Designing a nanobody against Gar1

The target was Gar1, an H/ACA RNA-protein complex protein from the DPANN group of archaea, possibly a single domain of it: MKKLGVVKSINEGKLVLKTEKLVKIGAKIYDEEGAFVGTVIDYFGPTMGPYLLISPKKAPEPFYGKDLYG

The starting binder was this nanobody: QVQLVESGGGLVQPGGSLRLSCAASGFTLSSYNMGWFRQDPGKEREFVAALHRIIGFSAYADSVKGRFTISRDNAKNTLYLQMNNPKPEDTAVYYCARRDPSARGDGVENYDYWGQGTQVTVSS

Computed backbone of the complex, before any changes:
């Protein structure tokens, strides 16, 4: 699995992750231990280096500042 | 019926500030992802800022991050771009735009309604 970036913000229960890699809507996202975190539901911002919006399966707060993988 | 009308452009000195407004009509602004784009003469429109409808998160082009702020006033159905510390390279026509709700990502092609634009000129 490839590192996508770090969780920059948690907004309305969603994870906001800055990345330099495009991923598909619905892509599965994992933590550094390989555990499933959630899925990509949108991306927005600049076409180079967009933000991913991730809907987490579990409580979002522990993921602030953590690296996520796709 | 959908209209976006930008205002507030003009001449500004480097290091000053300017606030652009985008009055929306025919739709509820907070129900859509909204963006600001700009266009230099002879170039294509480029992304400046976007505000995500669901989470209220603001995204910025690296060239304006820390200097520009996108915001909205839902009671006035108006989007704003606060431009602090503008530089001569920020000179452009600035456009307010609404993202197609079926689109994902903030490419120009994903925005279905556009204002007429407002000129911002930063003296050198």
């Amino acid at each position: 699995m490839k590192k996508l970036g770090v969780v920059k913000s948690i907004n309305e229960g969603k994870l906001v992750l800055k990345t330099e890699k495009l991923v598909k809507i619905g892509a599965k996202i994992y933590d550094e231990e390989g555990a499933f975190v959630g899925t990509v539901i949108d991306y927005f911002g600049p076409t180079m280096g967009p933000y991913l919006l991730i809907s987490p399966k579990k409580a979002p707060e522990p993921f602030y500042g953590k690296d996520l993988y796709g | 019926q959908v209209q976006l009308v930008e205002s507030g452009g003009g001449l500004v000195q480097p290091g000053g500030s300017l606030r652009l407004s985008c009055a929306a009509s025919g739709f509820t602004l907070s129900s859509y992802n909204m963006g600001w784009f700009r266009q230099d003469p002879g170039k294509e429109r480029e992304f400046v800022a976007a505000l995500h409808r669901i989470i209220g998160f603001s995204a910025y082009a690296d060239s304006v991050k820390g200097r520009f702020t996108i915001s909205r006033d839902n009671a006035k159905n108006t989007l704003y771009l606060q431009m602090n510390n503008p530089k001569p390279e920020d000179t452009a026509v600035y456009y307010c735009a609404r993202r197609d709700p079926s689109a994902r990502g903030d490419g120009v092609e994903n925005y279905d309604y556009w204002g007429q634009g407002t000129q911002v000129t930063v003296s050198s």

The site lay mostly on the target's strands. It offered a hydrophobic patch of Val16, Phe44, Tyr51 and Leu53, bordered by Ser9, Asn11 and Lys14, and a stretch running from acidic Asp42 to a loop at Gly45 and Pro46. The nanobody's CDR2 covered the patch, CDR3 followed the stretch, and framework Phe47 rested on the loop. Numbering is sequential along each chain, without an antibody scheme.

All structures and outcomes here came from a prediction model, and real binding may differ. Each design was made from, and compared with, the best one so far, called the template.

1. The first mutation was Ile54 to Leu in CDR2, where isoleucine only grazed the target's Glu12. The design ranked higher and became the template. Leucine made the same glancing contact, so the contacts did not explain the gain.

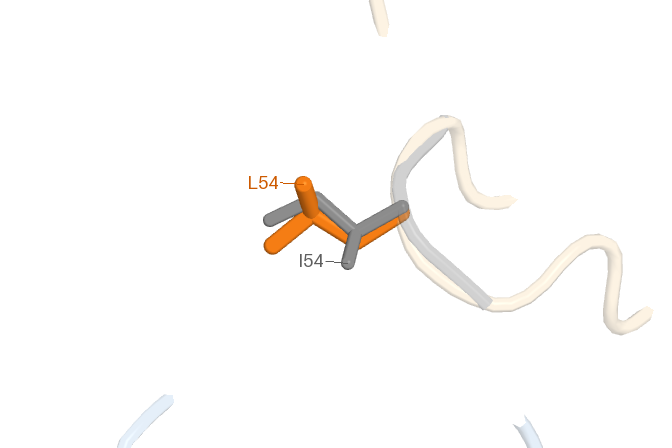
Ile54 to Leu, with no target residue near enough to draw; close-ups show old side chains in gray, new ones in orange and target residues in blue. Only one of the repeated predictions is pictured each time, with dashes for its possible hydrogen bonds; only those that persist from model to model count as bonds in the text.

2. Next door, Arg53, which had no stable contact with the target, was changed to Trp. The modelled interface improved, and the mutation was kept. Tryptophan had no stable contact either, so any benefit was presumably indirect, perhaps through the shape of CDR2.

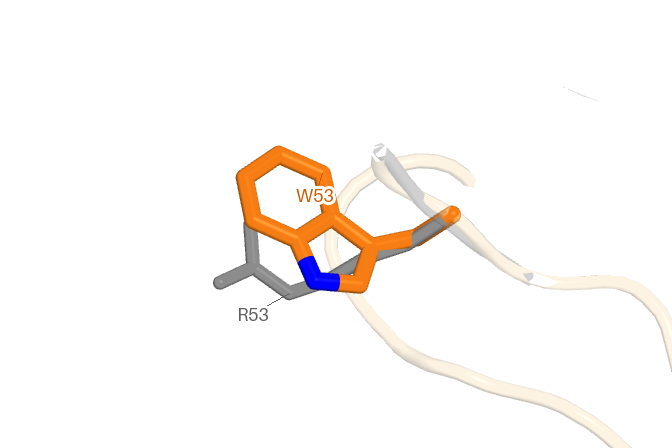
Arg53 to Trp, with no target residue within drawing range.

3. In CDR1, Ser31 to Asp replaced another residue without a lasting hold on the target. The design ranked about level, and the template stayed as it was. Aspartate also found no partner, which probably left its charge with little to influence.

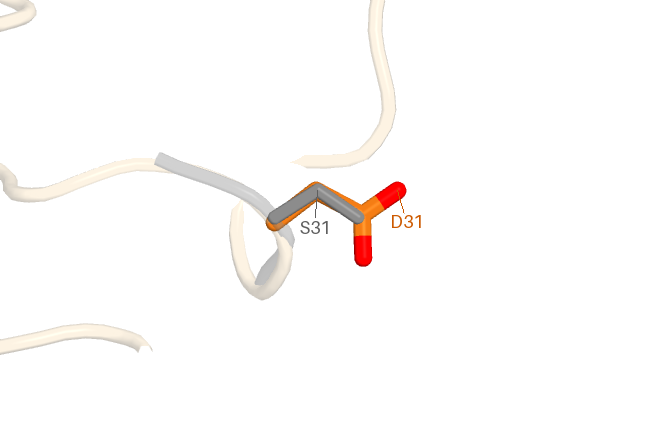
Ser31 to Asp, with no target residue close enough to show.

4. Ala59 to Trp enlarged a CDR2 residue that sat against the target's Phe44 and Tyr51. This design underperformed in silico. Tryptophan added the target's Gly45, and the binder's Arg104 gained a salt bridge to Asp42, but the binder's Phe47 lost Gly45 and Pro46, and its Ile55 lost Phe44. The bulky ring seemed to displace its neighbours.

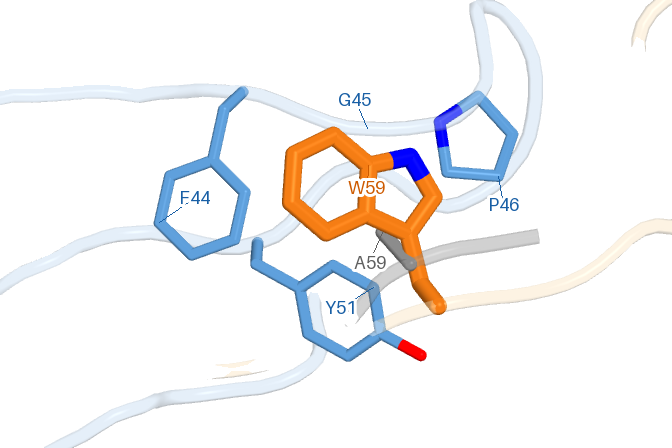
Ala59 to Trp, beside the target's Phe44, Gly45, Pro46 and Tyr51.

5. In CDR3, Gly105 formed a backbone-to-backbone hydrogen bond with the target's Tyr43, and it was mutated to Asn. The modelled interface deteriorated sharply. Asparagine lost that bond and only brushed the target's Tyr43 and Thr47. Despite some new CDR2 contacts, the binder's Arg104 let go of Ile41 and Asp42, and its Ile55 left Phe44. The close backbone approach probably left no room for a side chain.

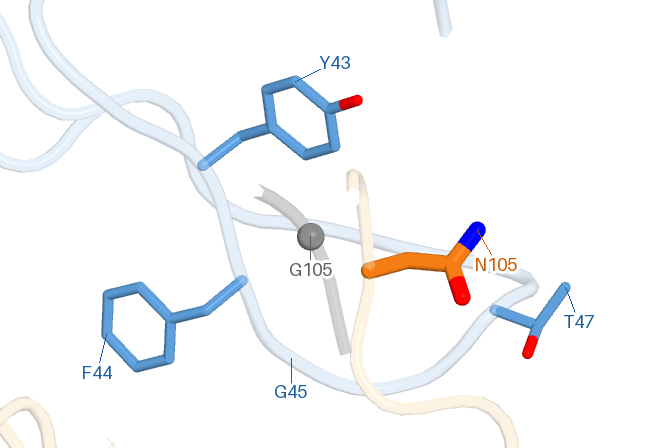
Gly105 to Asn, with the target's Tyr43, Phe44, Gly45 and Thr47.

6. Gly105 to Tyr put an aromatic residue at the same backbone link to the target's Tyr43. It ranked far lower than the template. Tyrosine lay against the target's Leu22 and Tyr43, but the hydrogen bond vanished, with the same losses at the binder's Arg104 and Ile55. Side-chain packing apparently could not replace the backbone pairing.

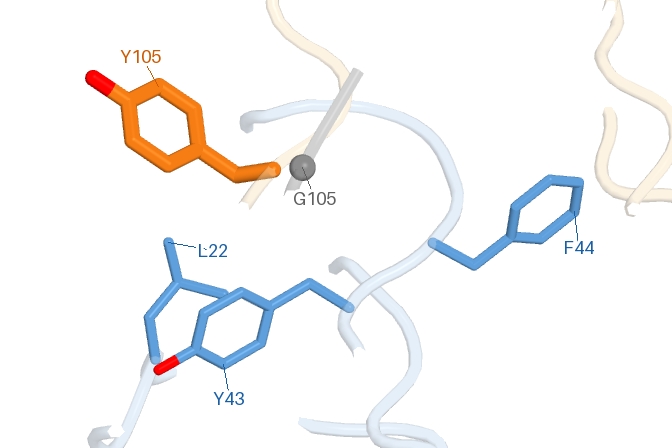
Gly105 to Tyr, near the target's Leu22, Tyr43 and Phe44.

7. Leu54, in light contact with the target's Glu12 and Leu53, was changed to Tyr. The design ranked lower. Tyrosine pressed more fully on Glu12, and the binder's Lys65 gained a hydrogen bond to the target's Tyr51. These added contacts offered no explanation for the decline.

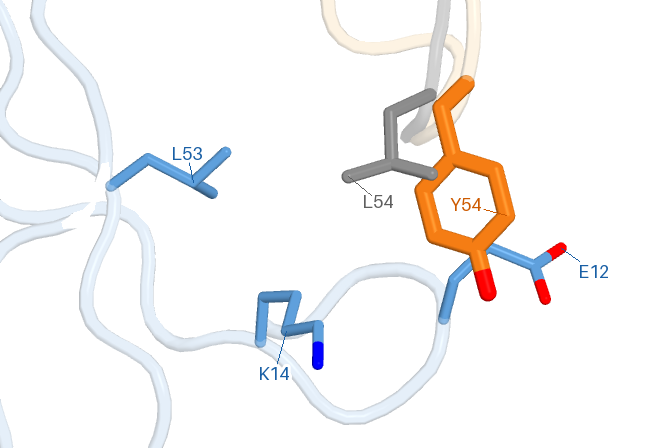
Leu54 to Tyr, with the target's Glu12, Lys14 and Leu53.

8. His52 to Phe altered a CDR2 residue that both hydrogen-bonded to the target's Asp42 and leaned on Phe44. The design underperformed badly in silico, and the model could not place the binder reliably. There were thus no new contacts to interpret, though a larger ring with no hydrogen-bond donor would be a poor partner for a carboxylate.

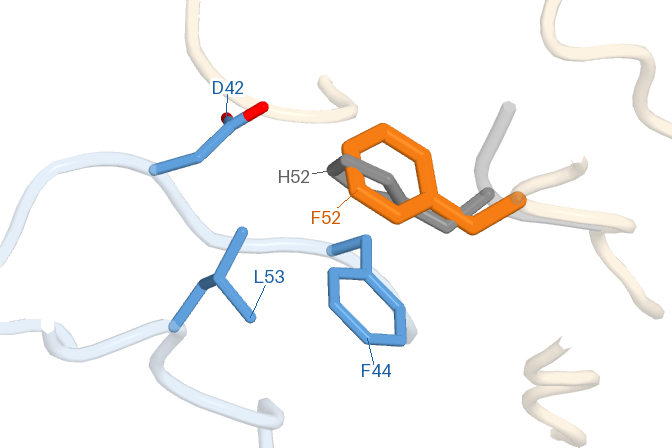
His52 to Phe, with the target's Asp42, Phe44 and Leu53.

9. Ala59, lying against the target's Phe44 and Tyr51, was now mutated to Phe. The modelled interface deteriorated. The ring reached the target's Gly45 and Pro46 as well, but the binder's Phe47 lost Gly45, its Ile55 lost Phe44, and its Arg99 lost a hydrogen bond to the Tyr43 backbone. As with tryptophan, crowding was the likely cause.

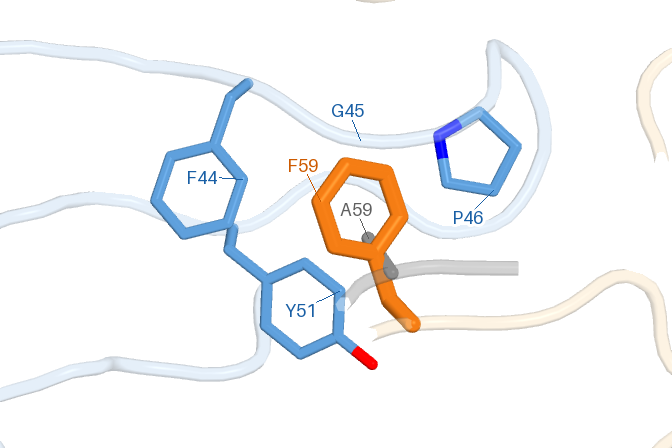
Ala59 to Phe, beside the target's Phe44, Gly45, Pro46 and Tyr51.

10. Gly105 to Arg brought a long, flexible, charged residue to the position paired with the target's Tyr43 backbone. This ranked much lower. Arginine merely skimmed the target's Leu22, Tyr43, Thr47 and Pro50, and the losses matched those with asparagine and tyrosine. Such different side chains causing the same disruption suggested a need for glycine's small size or backbone freedom.

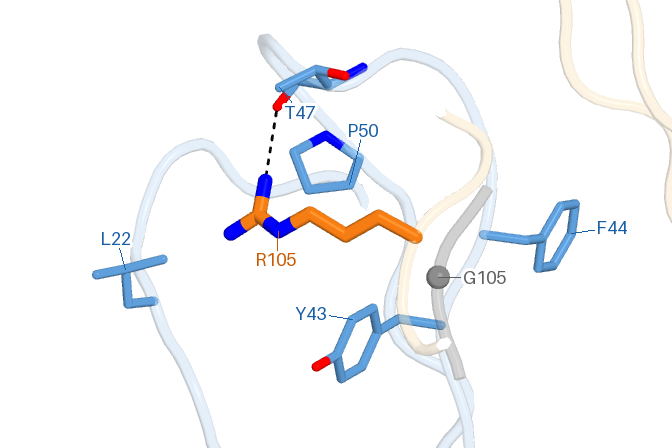
Gly105 to Arg, among the target's Leu22, Tyr43, Phe44, Thr47 and Pro50.

11. This design combined Phe57 to His, Arg104 to Phe and Gly105 to Trp. Phe57 had covered the target's Ser9, Val16, Phe44 and Tyr51. Arg104 had lain along Ile25, Asp42 and Tyr43 while hydrogen-bonding to the Ile41 backbone, and Gly105 had paired with Tyr43. The modelled interface deteriorated greatly, and the binder shifted position. His57 kept only Phe44, while both new CDR3 rings settled around the target's Gly45 and Pro46, which the binder's Phe47 vacated. No single mutation could be blamed.

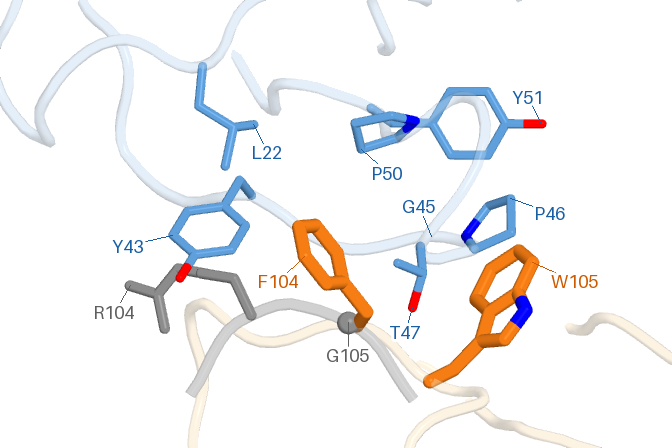
Arg104 to Phe and Gly105 to Trp, with the old binder overlaid on the new pose, near the target's Leu22, Tyr43, Gly45, Pro46 and Tyr51.

12. Back in CDR1, Asn33, which just reached the target's Asp42, was changed to Tyr. The design underperformed the template in silico. Tyrosine packed against the target's Phe44, while the binder's Ile55 lost its contact there. The new ring may simply have competed for an occupied surface.

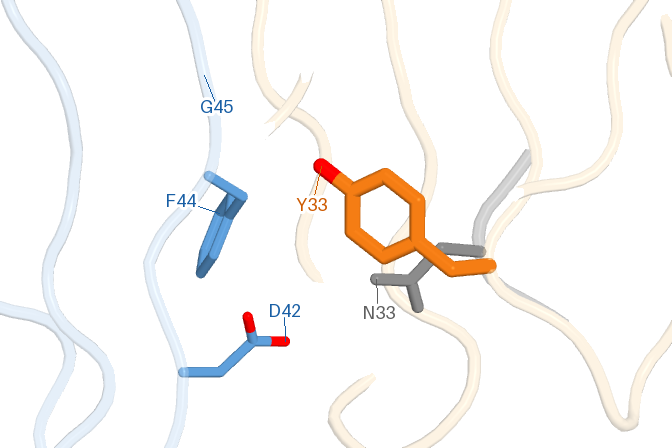
Asn33 to Tyr, with the target's Asp42, Phe44 and Gly45.

13. Ile55 to Met changed a CDR2 residue that touched the target's Asn11, Lys14, Phe44 and Leu53, with a backbone hydrogen bond to Asn11. It ranked lower. Methionine kept all of this except Phe44, but the binder's His52 lost its bond to Asp42 and its Phe57 slipped off Ser9. Branched isoleucine probably braced this cluster better than a flexible chain could.

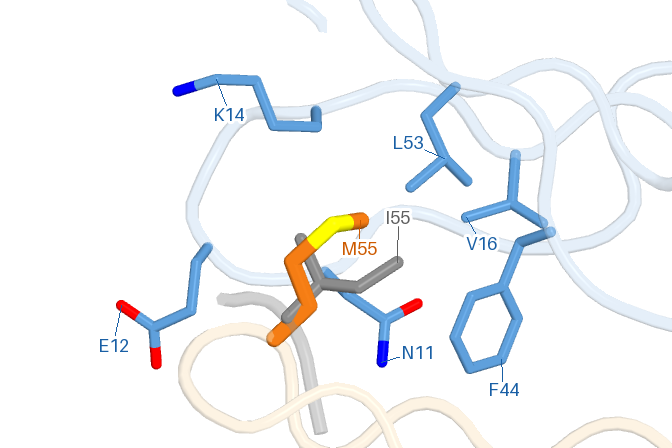
Ile55 to Met, among the target's Asn11, Lys14, Val16, Phe44 and Leu53.

14. Phe57 to Met came together with Asp106 to Trp and Gly107 to Asp. Phe57 had spanned the target's Ser9, Val16, Phe44 and Tyr51. Asp106 had touched Phe44 and hydrogen-bonded to the Gly45 backbone, and Gly107 had grazed Thr47. In silico, the design underperformed by a wide margin. Met57 lost Ser9, and Asp107 only brushed Pro46. Trp106 gave up the Gly45 bond for one to the Tyr43 backbone, which the binder's Arg99 lost. The reshuffled hydrogen bonds may have mattered, but the mutations' effects could not be separated.

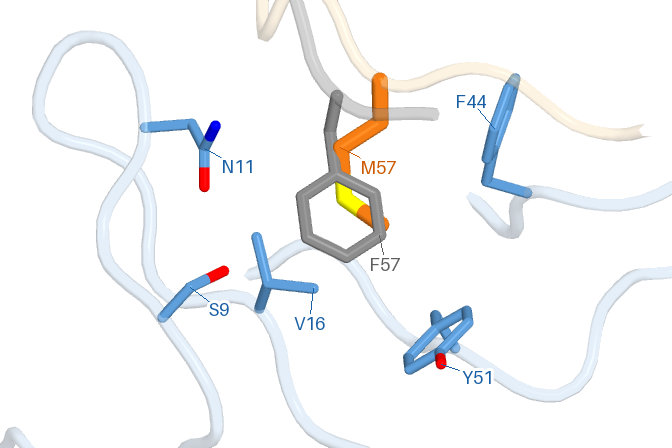
Phe57 to Met, with the target's Ser9, Asn11, Val16, Phe44 and Tyr51.

15. His52 to Asn placed a smaller polar residue where histidine met the target's Asp42 and Phe44. The design ranked lower. Asparagine still touched Phe44 but made no hydrogen bond to Asp42. Taken with the phenylalanine result, this suggested that the position needed a donor with histidine's reach and geometry.

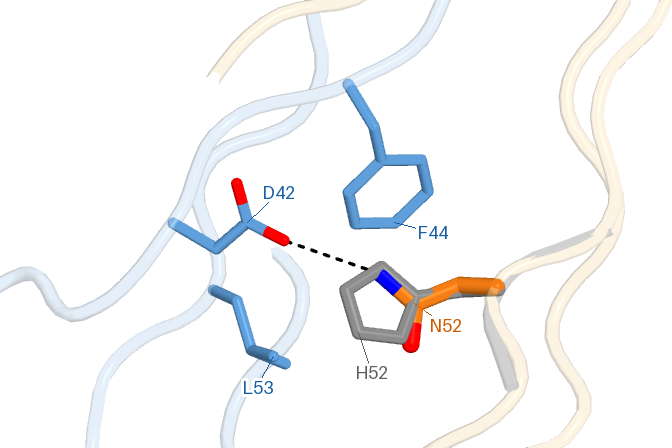
His52 to Asn, beside the target's Asp42, Phe44 and Leu53.

16. Phe57 to Leu, on its own, replaced the ring covering the target's Ser9, Val16, Phe44 and Tyr51. The modelled interface deteriorated markedly. Leucine held Phe44 and Tyr51 but reached neither Ser9 nor Val16. Hydrophobicity alone seemed insufficient on a patch this broad, and histidine and methionine had also covered less of it.

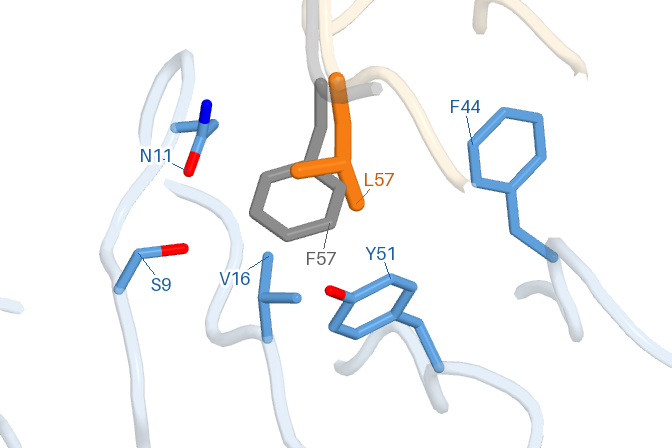
Phe57 to Leu, with the target's Ser9, Asn11, Val16, Phe44 and Tyr51.

17. Gly56 to Asn in CDR2 was combined with Gly107 to Thr and Asn110 to Ser in CDR3. Of the old residues, only Gly107 touched the target, lightly, at Thr47. The design outperformed the template in silico and replaced it. Asn56 grazed the target's Asn11, Thr107 and Ser110 had no stable contacts, and the binder's Arg104 gained a salt bridge to Asp42. The loops may have settled more favourably, though no one mutation could be credited.

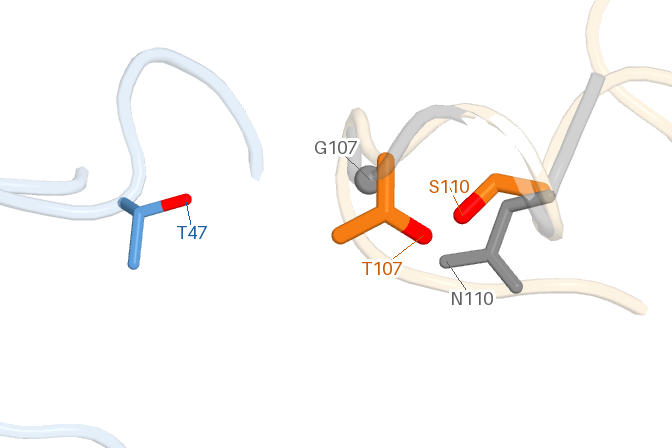
Gly107 to Thr and Asn110 to Ser, with the target's Thr47.

18. The next design carried Ile55 to Met, Phe57 to Ile and Arg104 to Tyr. Ile55 and Phe57 had shared the target's hydrophobic patch around Phe44, while Arg104 had contacted Ile25 and Tyr43 and bonded to Ile41 and Asp42. It ranked far lower. Met55 again lost Phe44, and the binder's His52 again lost its Asp42 bond. Ile57 reached Asn11 but missed Ser9 and Tyr51, and Tyr104 kept the packing without either polar bond. Earlier single mutations made positions 55 and 57 plausible causes, leaving tyrosine's share unknown.

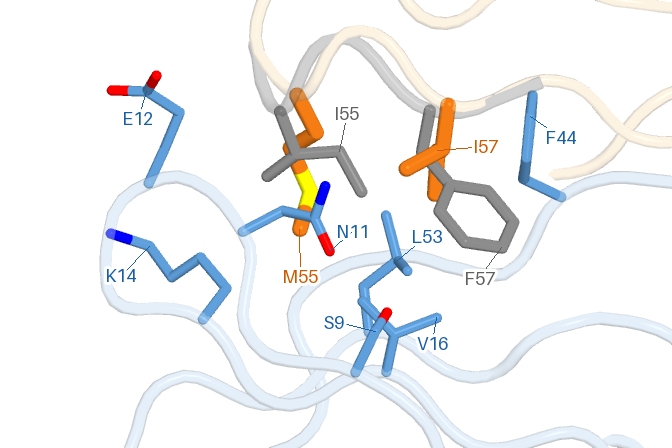
Ile55 to Met and Phe57 to Ile, near the target's Ser9, Asn11, Lys14, Val16, Phe44 and Leu53.

19. Arg104 to His changed the residue that lay along the target's Ile25, Asp42 and Tyr43, with a hydrogen bond to the Ile41 backbone and a salt bridge to Asp42. The modelled interface improved, and this became the template. Histidine kept the packing, dropped the Ile41 bond, and made a hydrogen bond to Asp42 in place of the salt bridge. A compact ring may have met the carboxylate at less cost in flexibility, especially with the binder's Arg99 already supplying a salt bridge.

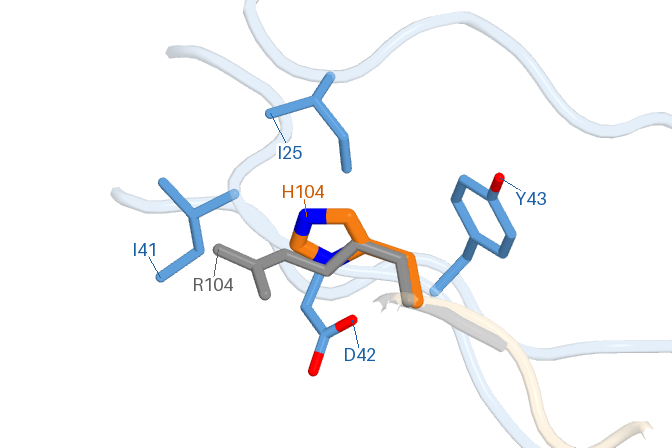
Arg104 to His, with the target's Ile25, Ile41, Asp42 and Tyr43.

That design was the best overall. It ranked far higher than the starting nanobody, with a confidently predicted interface, and carried Arg53 to Trp, Ile54 to Leu, Gly56 to Asn, Arg104 to His, Gly107 to Thr and Asn110 to Ser.

Its sequence was: QVQLVESGGGLVQPGGSLRLSCAASGFTLSSYNMGWFRQDPGKEREFVAALHWLINFSAYADSVKGRFTISRDNAKNTLYLQMNNPKPEDTAVYYCARRDPSAHGDTVESYDYWGQGTQVTVSS

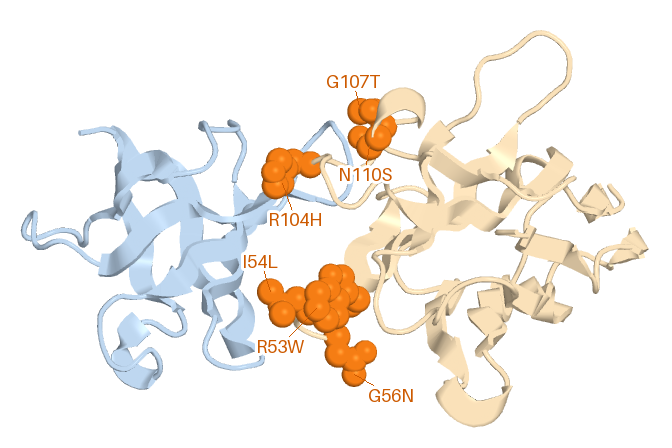
The final complex, with the target in pale blue, the binder in pale orange and side chains that differ from the start as orange spheres.

What, then, did this target want from a binder? On its hydrophobic patch around Phe44, the predictions favoured a broad aromatic ring at binder position 57, branched isoleucine at 55, and a small residue at 59 that left room for framework Phe47. Around the target's Asp42, they favoured hydrogen-bonding histidines at binder positions 52 and 104, alongside the salt bridge from Arg99. Along the target's backbone from Tyr43 to Gly45, they favoured glycine at binder position 105, next to the hydrogen bond from Asp106, although positions 99 and 106 were never varied alone.

The predictions argued against a side chain at 105, a smaller residue at 57, bulky rings at 33 or 59, and loss of the Asp42 bond at 52. Extra contacts often came at a neighbour's expense. Apart from His104, the favoured mutations lay at the margins of the interface, leaving its closely fitted core intact.